# Redesigning a minibinder against UPF0102 protein D6689_01370

The target is UPF0102 protein D6689_01370, from Myxococcia.

Target sequence: MVRDRRLDAGRAAERVAVRYLRRKGLRIVARNVRLPSGEIDIVARDGDTLVFVEVRCRASGRWGTALDAIGPAKQHQVARVAEAYLTRHPASACRFDVVGVTGDVVVHIEDAFRPDDRAFARTW

Starting binder: RRRLRRRYVREFAERTRSFLRSAADIIANFAASTTDDPREIYLDYLVFLIPRWVERVRDFVRALRAA

Co-folded model of the target and the binder:
């Protein structure tokens, strides 16, 4: 079976993101967490904080909405997977980050979103 | 209650630190870039982040007034 170039690009972006996060001092604890509710690309720790990371890969140019792609449906999916993960791996705090990879450019956005406004009301 | 206000303030301070770290990294990488393509990408991220941070500040102020 010949590899799909899109799958290879996504895997390459994830490897780039992992290296970038490690360089910043995060410890990678899981990759490609898949549950019936959805998936999370990377789970990392920043000290006592559990960090759920979404990797967004773009090949080129017309991506003015790259971070807009993290809409309510995706946030809900990530929140459900994170909730299940936290049940088995408790943490004192958690946050949701995004790593964008566009060609050779890597951007890491800490605390990029908080899933569900009702969850924000309960925690804030 | 005072407990809810302290929690709001603490969590806002954490989110502020996260925003500042992200923005600082983007600005540093922009400054280190030698060609226009990477610089435009970094600028697009800043243009995206700043309005979201402004909304976060507004939400924080409203939450404090309601608490």
């Amino acid at each position: 079976m010949v590899r799909d170039r899109r799958l290879d690009a996504g895997r390459a972006a994830e490897r780039v993101a992992v290296r970038y996060l490690r360089r910043k001092g995060l410890r990678i604890v899981a990759r490609n967490v898949r549950l019936p509710s959805g998936e999370i690309d990377i789970v990392a720790r920043d000290g006592d904080t559990l960090v759920f990371v979404e990797v967004r890969c773009r090949a080129s140019g017309r991506w003015g909405t790259a971070l807009d792609a993290i809409g309510p449906a995706k946030q809900h999916q990530v929140a459900r997977v994170a909730e299940a993960y936290l049940t088995r791996h408790p943490a004192s705090a958690c946050r949701f980050d995004v790593v964008g990879v566009t060609g050779d450019v890597v951007v890491h956005i800490e605390d990029a979103f908080r899933p569900d406004d009702r969850a924000f009301a309960r925690t804030w | 209650r005072r407990r809810l206000r302290r929690r709001y303030v603490r969590e806002f301070a954490e989110r502020t630190r996260s925003f500042l770290r992200s923005a600082a990294d983007i600005i540093a990488n922009f400054a280190a870039s030698t060609t226009d393509d990477p610089r435009e990408i970094y600028l697009d991220y800043l243009v995206f982040l700043i309005p979201r941070w402004v909304e976060r500040v507004r939400d924080f102020v409203r939450a404090l007034r309601a608490a």

Every structure, contact and effect described here was computed with a structural model, and none has been tested in the laboratory; treat them as likely but unverified.

## Arg15 to Ile

The first candidate carried one swap in the binder's helix 1, Arg15 to Ile, and was judged against the starting design, the first reference. It was a predicted loss, so the reference stayed in place, as it did whenever a candidate failed to improve on it. In the reference, Arg15 formed a salt bridge with the target's Asp111 and lay against the target's Arg114, despite the like charges. Ile15 made only slight contact with either. The likely reason is charge: a greasy side chain cannot pair with an acid. Elsewhere, the binder's Phe48 lost its contact with the target's Leu67.

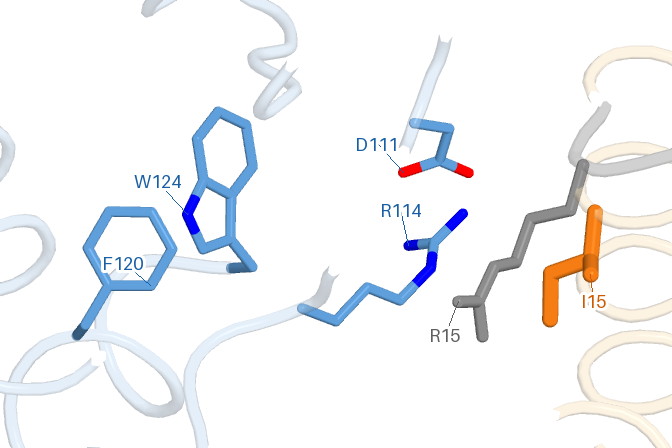
The binder's Arg15 to Ile swap, with the old side chain in gray, the new one in orange and the target's Asp111, Arg114, Phe120 and Trp124 in blue. These views use one predicted model apiece and draw its polar contacts as dashes; the text counts only contacts that most of the models share.

## Glu11 to Gln with Arg15 to Leu

This candidate paired two helix 1 swaps, Glu11 to Gln and Arg15 to Leu. Together they were computed to be unfavorable, and the reference was kept. Glu11 had only grazed the target's Trp124, and Gln11 only grazed Thr123 next to it. Leu15 rested against the target's Asp111 but could not replace the salt bridge. New contacts from the binder's Tyr45 to the target's Ala66, and from Phe48 to Gly64, did not rescue the design. The result agrees with the Ile15 candidate in suggesting that a purely greasy residue suits position 15 poorly, though the share due to Gln11 is unknown.

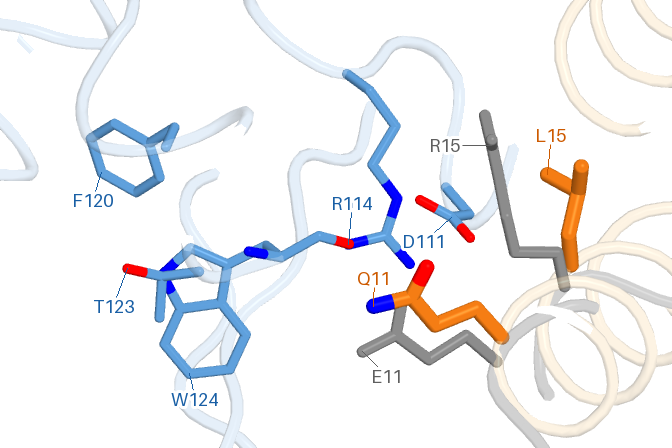
The binder's Arg15 to Leu and Glu11 to Gln swaps, with the target's Asp111, Arg114, Phe120, Thr123 and Trp124.

## Ile41 to Thr

Here the swap was in helix 2, Ile41 to Thr. The candidate was expected to be a weaker binder than the reference, which did not change. Both side chains lay against the target's Thr102 and Val105, but with Thr41 the whole binder shifted. The salt bridge from the binder's Arg15 to the target's Asp111 disappeared, as did contact between Pro38 and Val105, while the binder's Asp25 came close to the target's Glu110, another acid. A plausible reason is that Thr, smaller and more polar than Ile, offers less greasy surface to Val105.

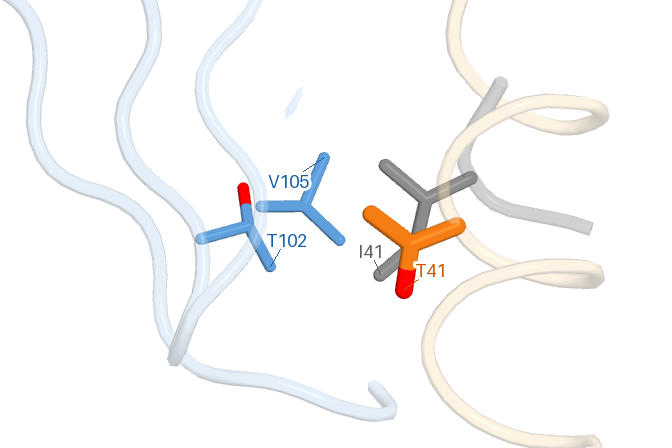
The binder's Ile41 to Thr swap, with the target's Thr102 and Val105.

## Arg7 to Trp with Arg52 to Tyr

Next came Arg7 to Trp in helix 1 together with Arg52 to Tyr in helix 2. The pair gave a large predicted loss, and the reference stood. The contacts do not explain its size. Arg7 had made only slight contact with the target's Thr123, and Trp7 made only slight contact with Ala121. Tyr52 even kept the hydrogen bond that Arg52 had made to the backbone of the target's Ala112. The binder's Tyr45 and Phe48 gained contacts with the target's Trp63 and Gly64. Since the swaps were not separated, neither can be blamed.

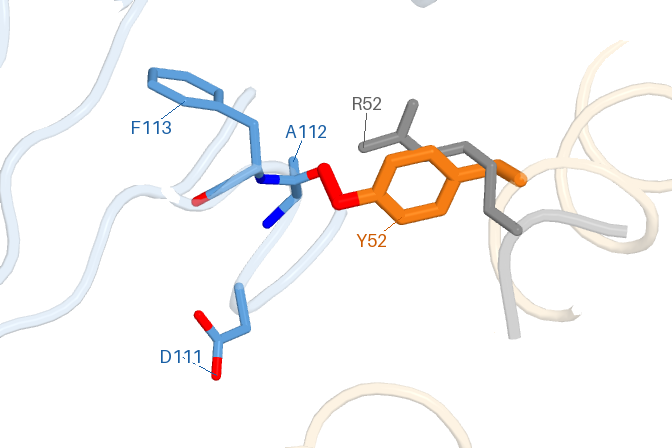
The binder's Arg52 to Tyr swap, with the target's Asp111, Ala112 and Phe113.

## Tyr8 to Leu

A single helix 1 swap followed, Tyr8 to Leu. It was predicted to be neutral, so the reference was retained. Neither side chain held a steady contact with the target. That fits the result: with little interaction at this position, there was little for the swap to disturb.

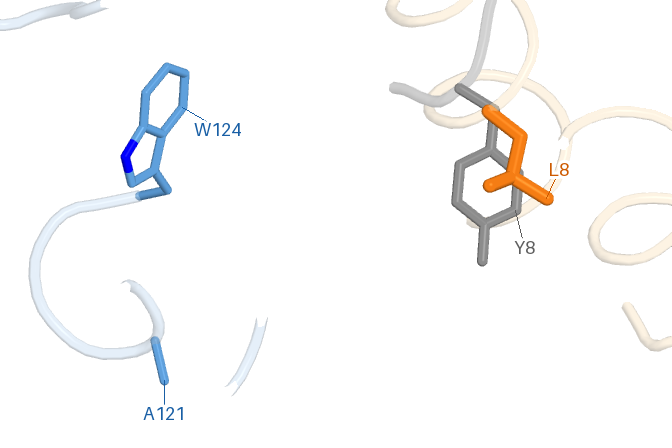
The binder's Tyr8 to Leu swap, with the target's Ala121 and Trp124.

## Phe12 to Tyr

This candidate changed Phe12 to Tyr, also in helix 1. The swap was a predicted loss, and the reference remained. Neither version touched the target steadily, and the binder's Arg56 even gained a salt bridge with the target's Asp111. The contacts therefore leave the loss unexplained. Tyr differs from Phe only by a hydroxyl group, which makes the ring more polar, but how that caused harm here is not clear.

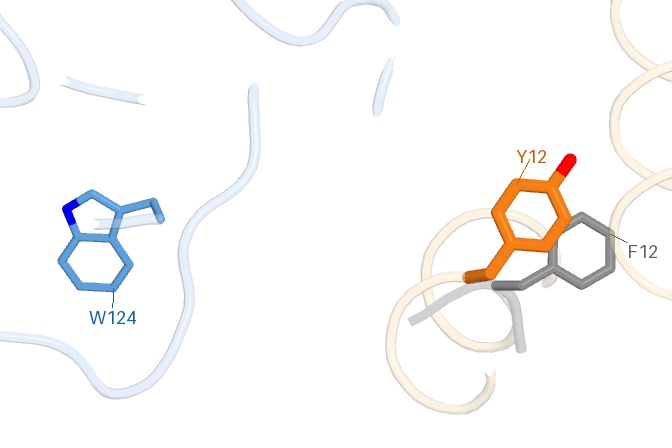
The binder's Phe12 to Tyr swap, with the target's Trp124.

## Tyr8 to Trp with Tyr42 to Phe

Two aromatic residues were replaced by other aromatics: Tyr8 to Trp in helix 1 and Tyr42 to Phe in helix 2. The combination was computed to be strongly unfavorable against the unchanged reference. Tyr8 had no steady contact to lose, whereas Tyr42 had lain against the target's Val105 and Val107. The model could not place the new binder reliably, so its contacts cannot be read. With both swaps present, this candidate alone does not show which one mattered.

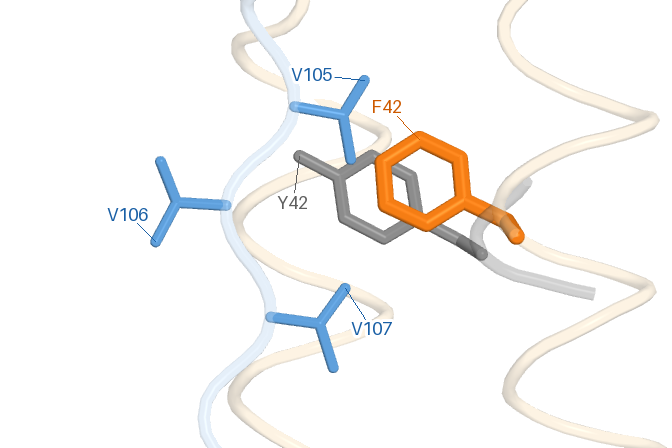
The binder's Tyr42 to Phe swap, with the target's Val105, Val106 and Val107.

## Phe48 to Met

Phe48 to Met, in helix 2, was tried next. It was predicted to make no real difference, and the reference was not replaced. Phe48 had rested on the target's Leu67 and Asp68; Met48 rested on Thr65 and Leu67. Nearby, the binder's Arg52 gained a hydrogen bond to the backbone of Leu67 and contact with its side chain. An aromatic ring therefore seems unnecessary at position 48, since a flexible greasy chain did about as well.

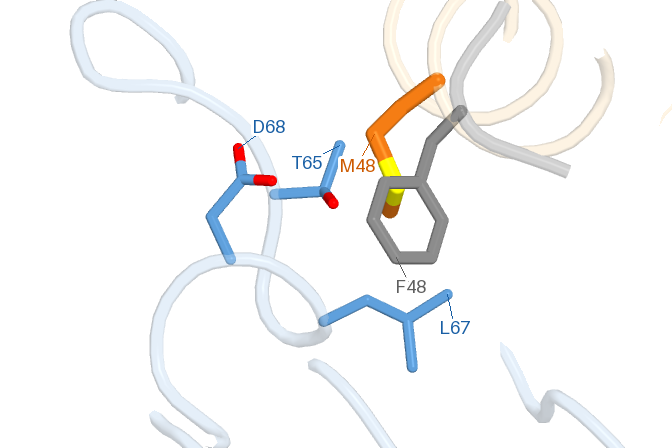
The binder's Phe48 to Met swap, with the target's Thr65, Leu67 and Asp68.

## Tyr42 to Phe

This candidate made the helix 2 swap Tyr42 to Phe by itself. It was expected to be a far weaker binder than the reference, which held its place. The swap removes a single hydroxyl group and keeps the ring, so that hydroxyl appears to matter. Why is less certain: Tyr42 showed only packing against the target's Val105 and Val107, with no hydrogen bond to the target, and the Phe42 version again had no trustworthy placement. The result does show that Trp8 was not needed for a large loss in the earlier pair.

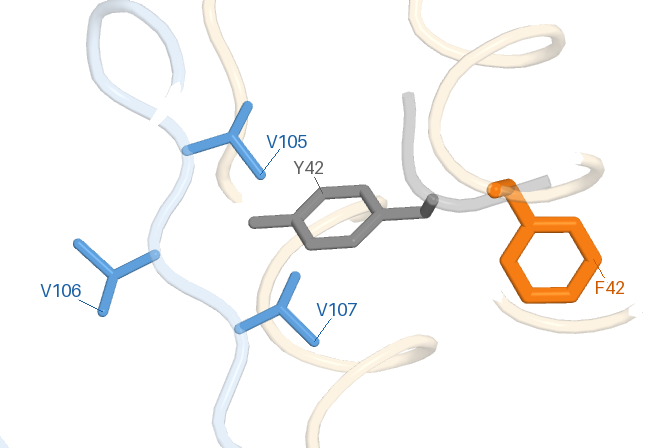
The binder's Tyr42 to Phe swap made alone, with the target's Val105, Val106 and Val107.

## Glu11 to Val

In helix 1, Glu11 was swapped to Val. The prediction was essentially unchanged, and the reference stayed. Glu11's slight contact with the target's Trp124 vanished, and the binder's Arg15 no longer lay against the target's Arg114, but Arg56 gained a salt bridge with Asp111. Position 11 sat at the fringe of the interface, which probably explains its tolerance.

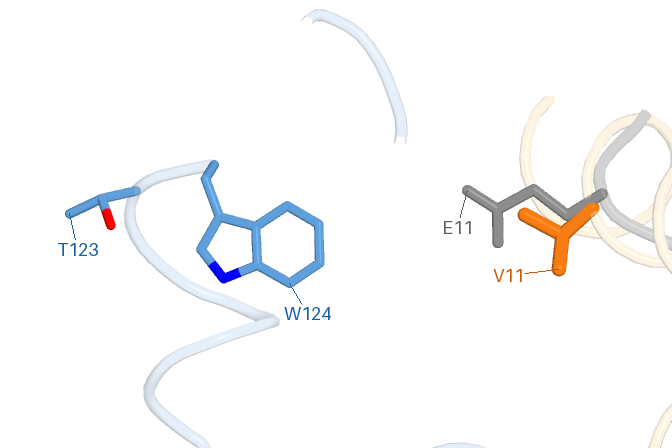
The binder's Glu11 to Val swap, with the target's Thr123 and Trp124.

## Phe60 to Leu

The swap here was Phe60 to Leu, late in helix 2. It brought a large predicted loss relative to the reference, which was kept. Neither side chain had a steady contact with the target, so the interface offers no explanation. Leu is smaller than Phe and lacks its ring, so the binder's own packing may have suffered, but that is only an inference. The lesson is that a residue can matter without touching the target.

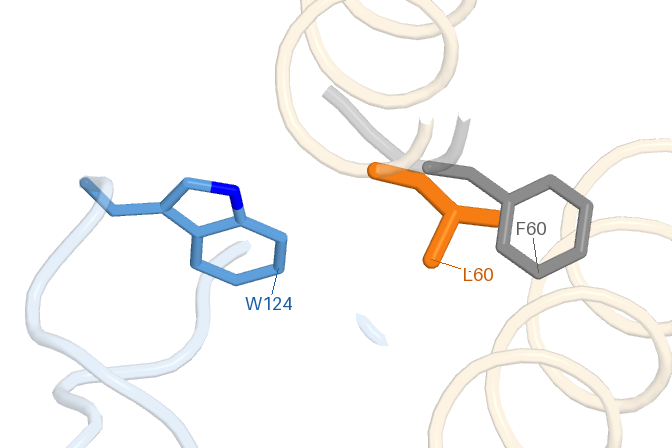
The binder's Phe60 to Leu swap, with the target's Trp124.

## Tyr42 to Trp

Position 42 in helix 2 was revisited with Tyr42 to Trp. The candidate was computed to be far less favorable than the reference, which remained. Its placement was too uncertain for the new contacts to be read. Trp is aromatic, like Tyr and Phe, so a ring alone does not seem to satisfy this site beside the target's Val105 and Val107. Both failed replacements lack Tyr's hydroxyl group, and Trp is also bulkier.

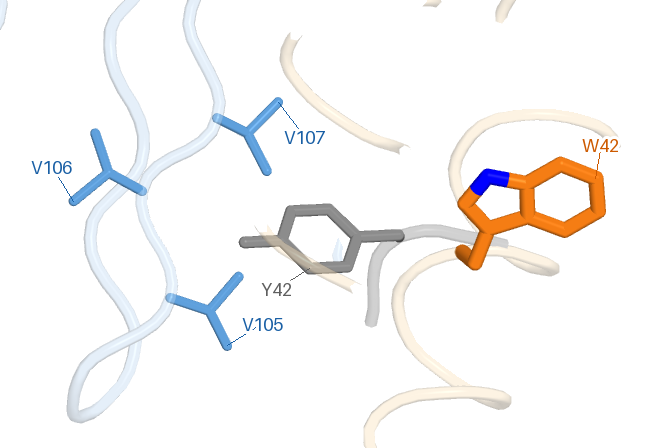
The binder's Tyr42 to Trp swap, with the target's Val105, Val106 and Val107.

## Phe48 to Ala

This candidate cut a helix 2 side chain down sharply, Phe48 to Ala. It was a predicted gain and became the new reference. Ala48 made only marginal contact with the target's Thr65 and Leu67, so the gain did not come from more contact at this position. Instead, the binder's Tyr8 now made a hydrogen bond to the backbone of the target's Thr123 and lay against that residue. Arg15 moved away from the target's Arg114 and close to Arg122. Perhaps losing the bulk of Phe48 let the binder settle differently.

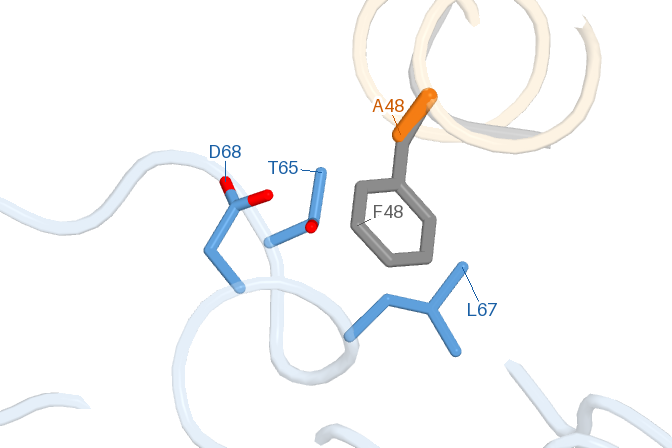
The binder's Phe48 to Ala swap, with the target's Thr65, Leu67 and Asp68.

## Tyr42 to Phe, beside Ala48

Tyr42 to Phe was tried again, now on the reference carrying Ala48. It was once more a predicted loss, though not as large as before, and the reference was kept. This time the contacts could be read: Phe42 lay against the target's Val105 and Val107 just as Tyr42 had. The loss despite unchanged packing strengthens the inference that the hydroxyl group matters. The binder's Tyr8 also lost its hydrogen bond to the backbone of Thr123 and its contact with Trp124.

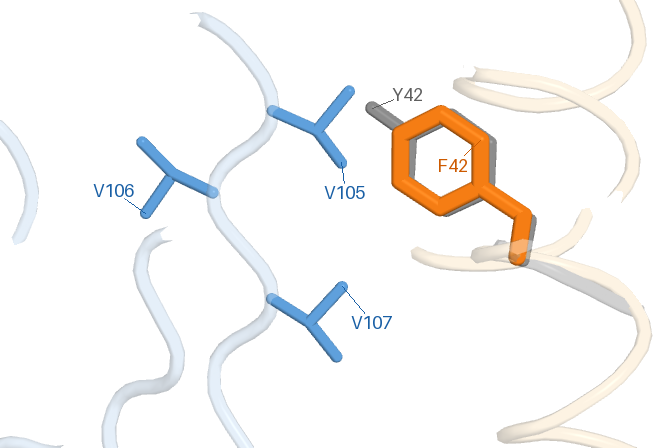
The binder's Tyr42 to Phe swap in the Ala48 design, with the target's Val105, Val106 and Val107.

## Pro38 to Asn with Tyr45 to Asn

Two helix 2 swaps were combined, Pro38 to Asn and Tyr45 to Asn. The pair was predicted to be favorable, and this candidate became the reference. Asn38 still lay against the target's Val105, as Pro38 had. Tyr45 had covered the target's Thr65, Ala66, Val107 and Ile109; Asn45 covered only Thr65 and Val107 but kept the hydrogen bond to the backbone of Ala66. Asn45 may suit the site by keeping that polar link with less bulk. The binder's Arg52 also regained a hydrogen bond to the backbone of Ala112, while Glu11 lost one to Trp124. The gain belongs to the pair, since neither swap was tested alone.

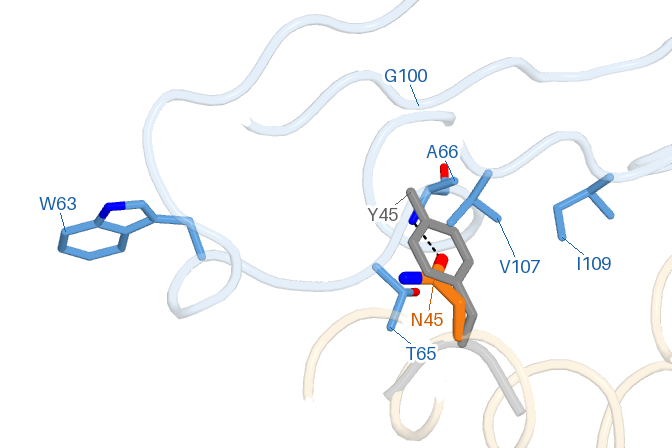
The binder's Tyr45 to Asn swap, with the target's Trp63, Thr65, Ala66, Gly100, Val107 and Ile109.

## Arg15 to Thr with Ser18 to Ala

Back in helix 1, Arg15 became Thr and Ser18 became Ala. The candidate was predicted to be on a par with the reference, which was not replaced. Arg15 had held a salt bridge with the target's Asp111 and lain against Trp124; Thr15 made a hydrogen bond to Asp111 instead. Ser18 had hydrogen-bonded to the target's Glu110, and Ala18 kept only the packing. A polar Thr may partly stand in for Arg where Ile and Leu could not, but the pairing leaves each swap's own effect unknown.

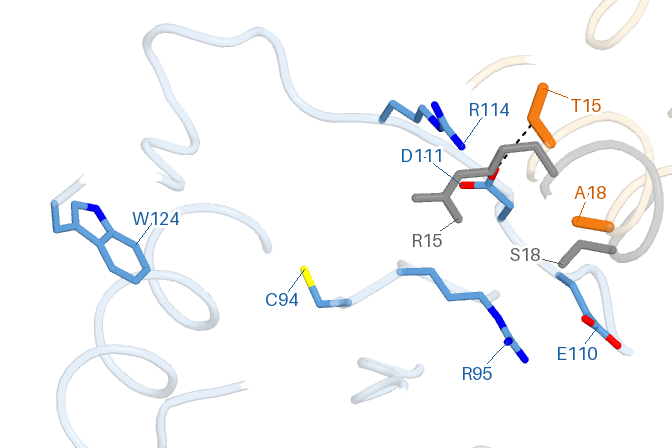
The binder's Arg15 to Thr and Ser18 to Ala swaps, with the target's Cys94, Arg95, Glu110, Asp111, Arg114 and Trp124.

## Phe12 to Thr with Ser22 to Tyr

This candidate joined two helix 1 swaps, Phe12 to Thr and Ser22 to Tyr. It was expected to be a much weaker binder, and the reference stood. In that reference, Phe12 lay against the target's Trp124, and Ser22 made a hydrogen bond to the backbone of Glu110. The new binder could not be placed reliably. Thr lacks Phe's aromatic ring and Tyr is far larger than Ser, so either swap could have done damage; the test does not say which.

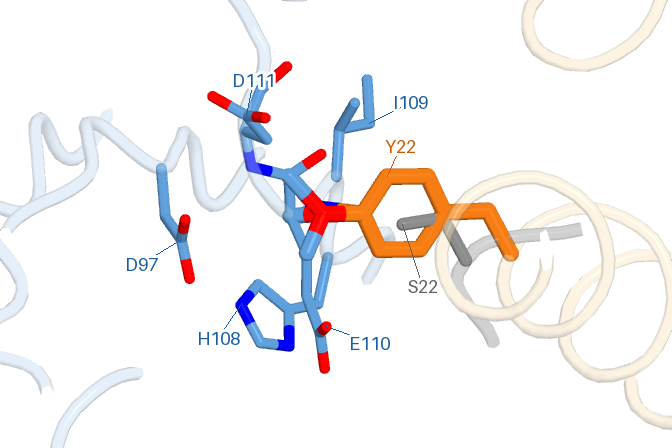
The binder's Ser22 to Tyr swap, with the target's Asp97, His108, Ile109, Glu110 and Asp111.

## The best design

The best design overall was the one carrying Asn38, Asn45 and Ala48, with a large predicted gain over the starting binder.

Final binder: RRRLRRRYVREFAERTRSFLRSAADIIANFAASTTDDNREIYLDNLVALIPRWVERVRDFVRALRAA

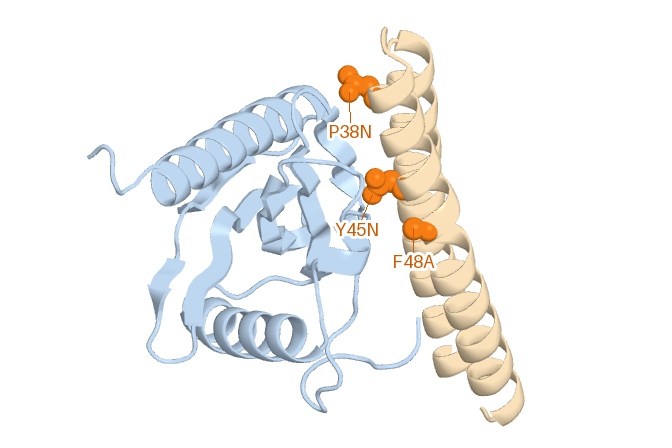
The whole final complex, with the target in pale blue, the binder in pale orange and the side chains that differ from the start as orange spheres.

## What this target wants from a binder

The predictions favor a binder that combines a greasy patch with well-placed charge. On helix 2, Ile41 and Tyr42 face the target's strand residues, including Val105. Keep a greasy residue at 41, where Thr was predicted to lose. Keep Tyr at 42, since Phe and Trp both lost despite their rings. Ile26 and Leu49 also cover Val107 and Ile109, but were never varied.

The target's Glu110 and Asp111 call for basic or polar partners on helix 1. Arg15 suits Asp111; avoid Ile there, and probably Leu. Thr may be tolerated, though it was tested only alongside Ala18. Arg21, Ser18 and Ser22 serve Glu110, and a large residue at 22 is a risk, not a proven fault. Arg56 on helix 2 also pairs with Asp111, while Asp25 on helix 1 pairs with the target's Lys24.

Near the target's Thr65 and Ala66, less bulk is favored. Ala at 48 was better than Phe, while Met was merely equal to it. Asn at 45 keeps a hydrogen bond to the backbone of Ala66, though its benefit was seen only together with Asn38.

Finally, leave Phe12 and Phe60 alone. Tyr at 12 and Leu at 60 were both predicted to lose, for reasons the contacts do not reveal. Positions 8 and 11 look more forgiving, at least to Leu and Val respectively in the starting design.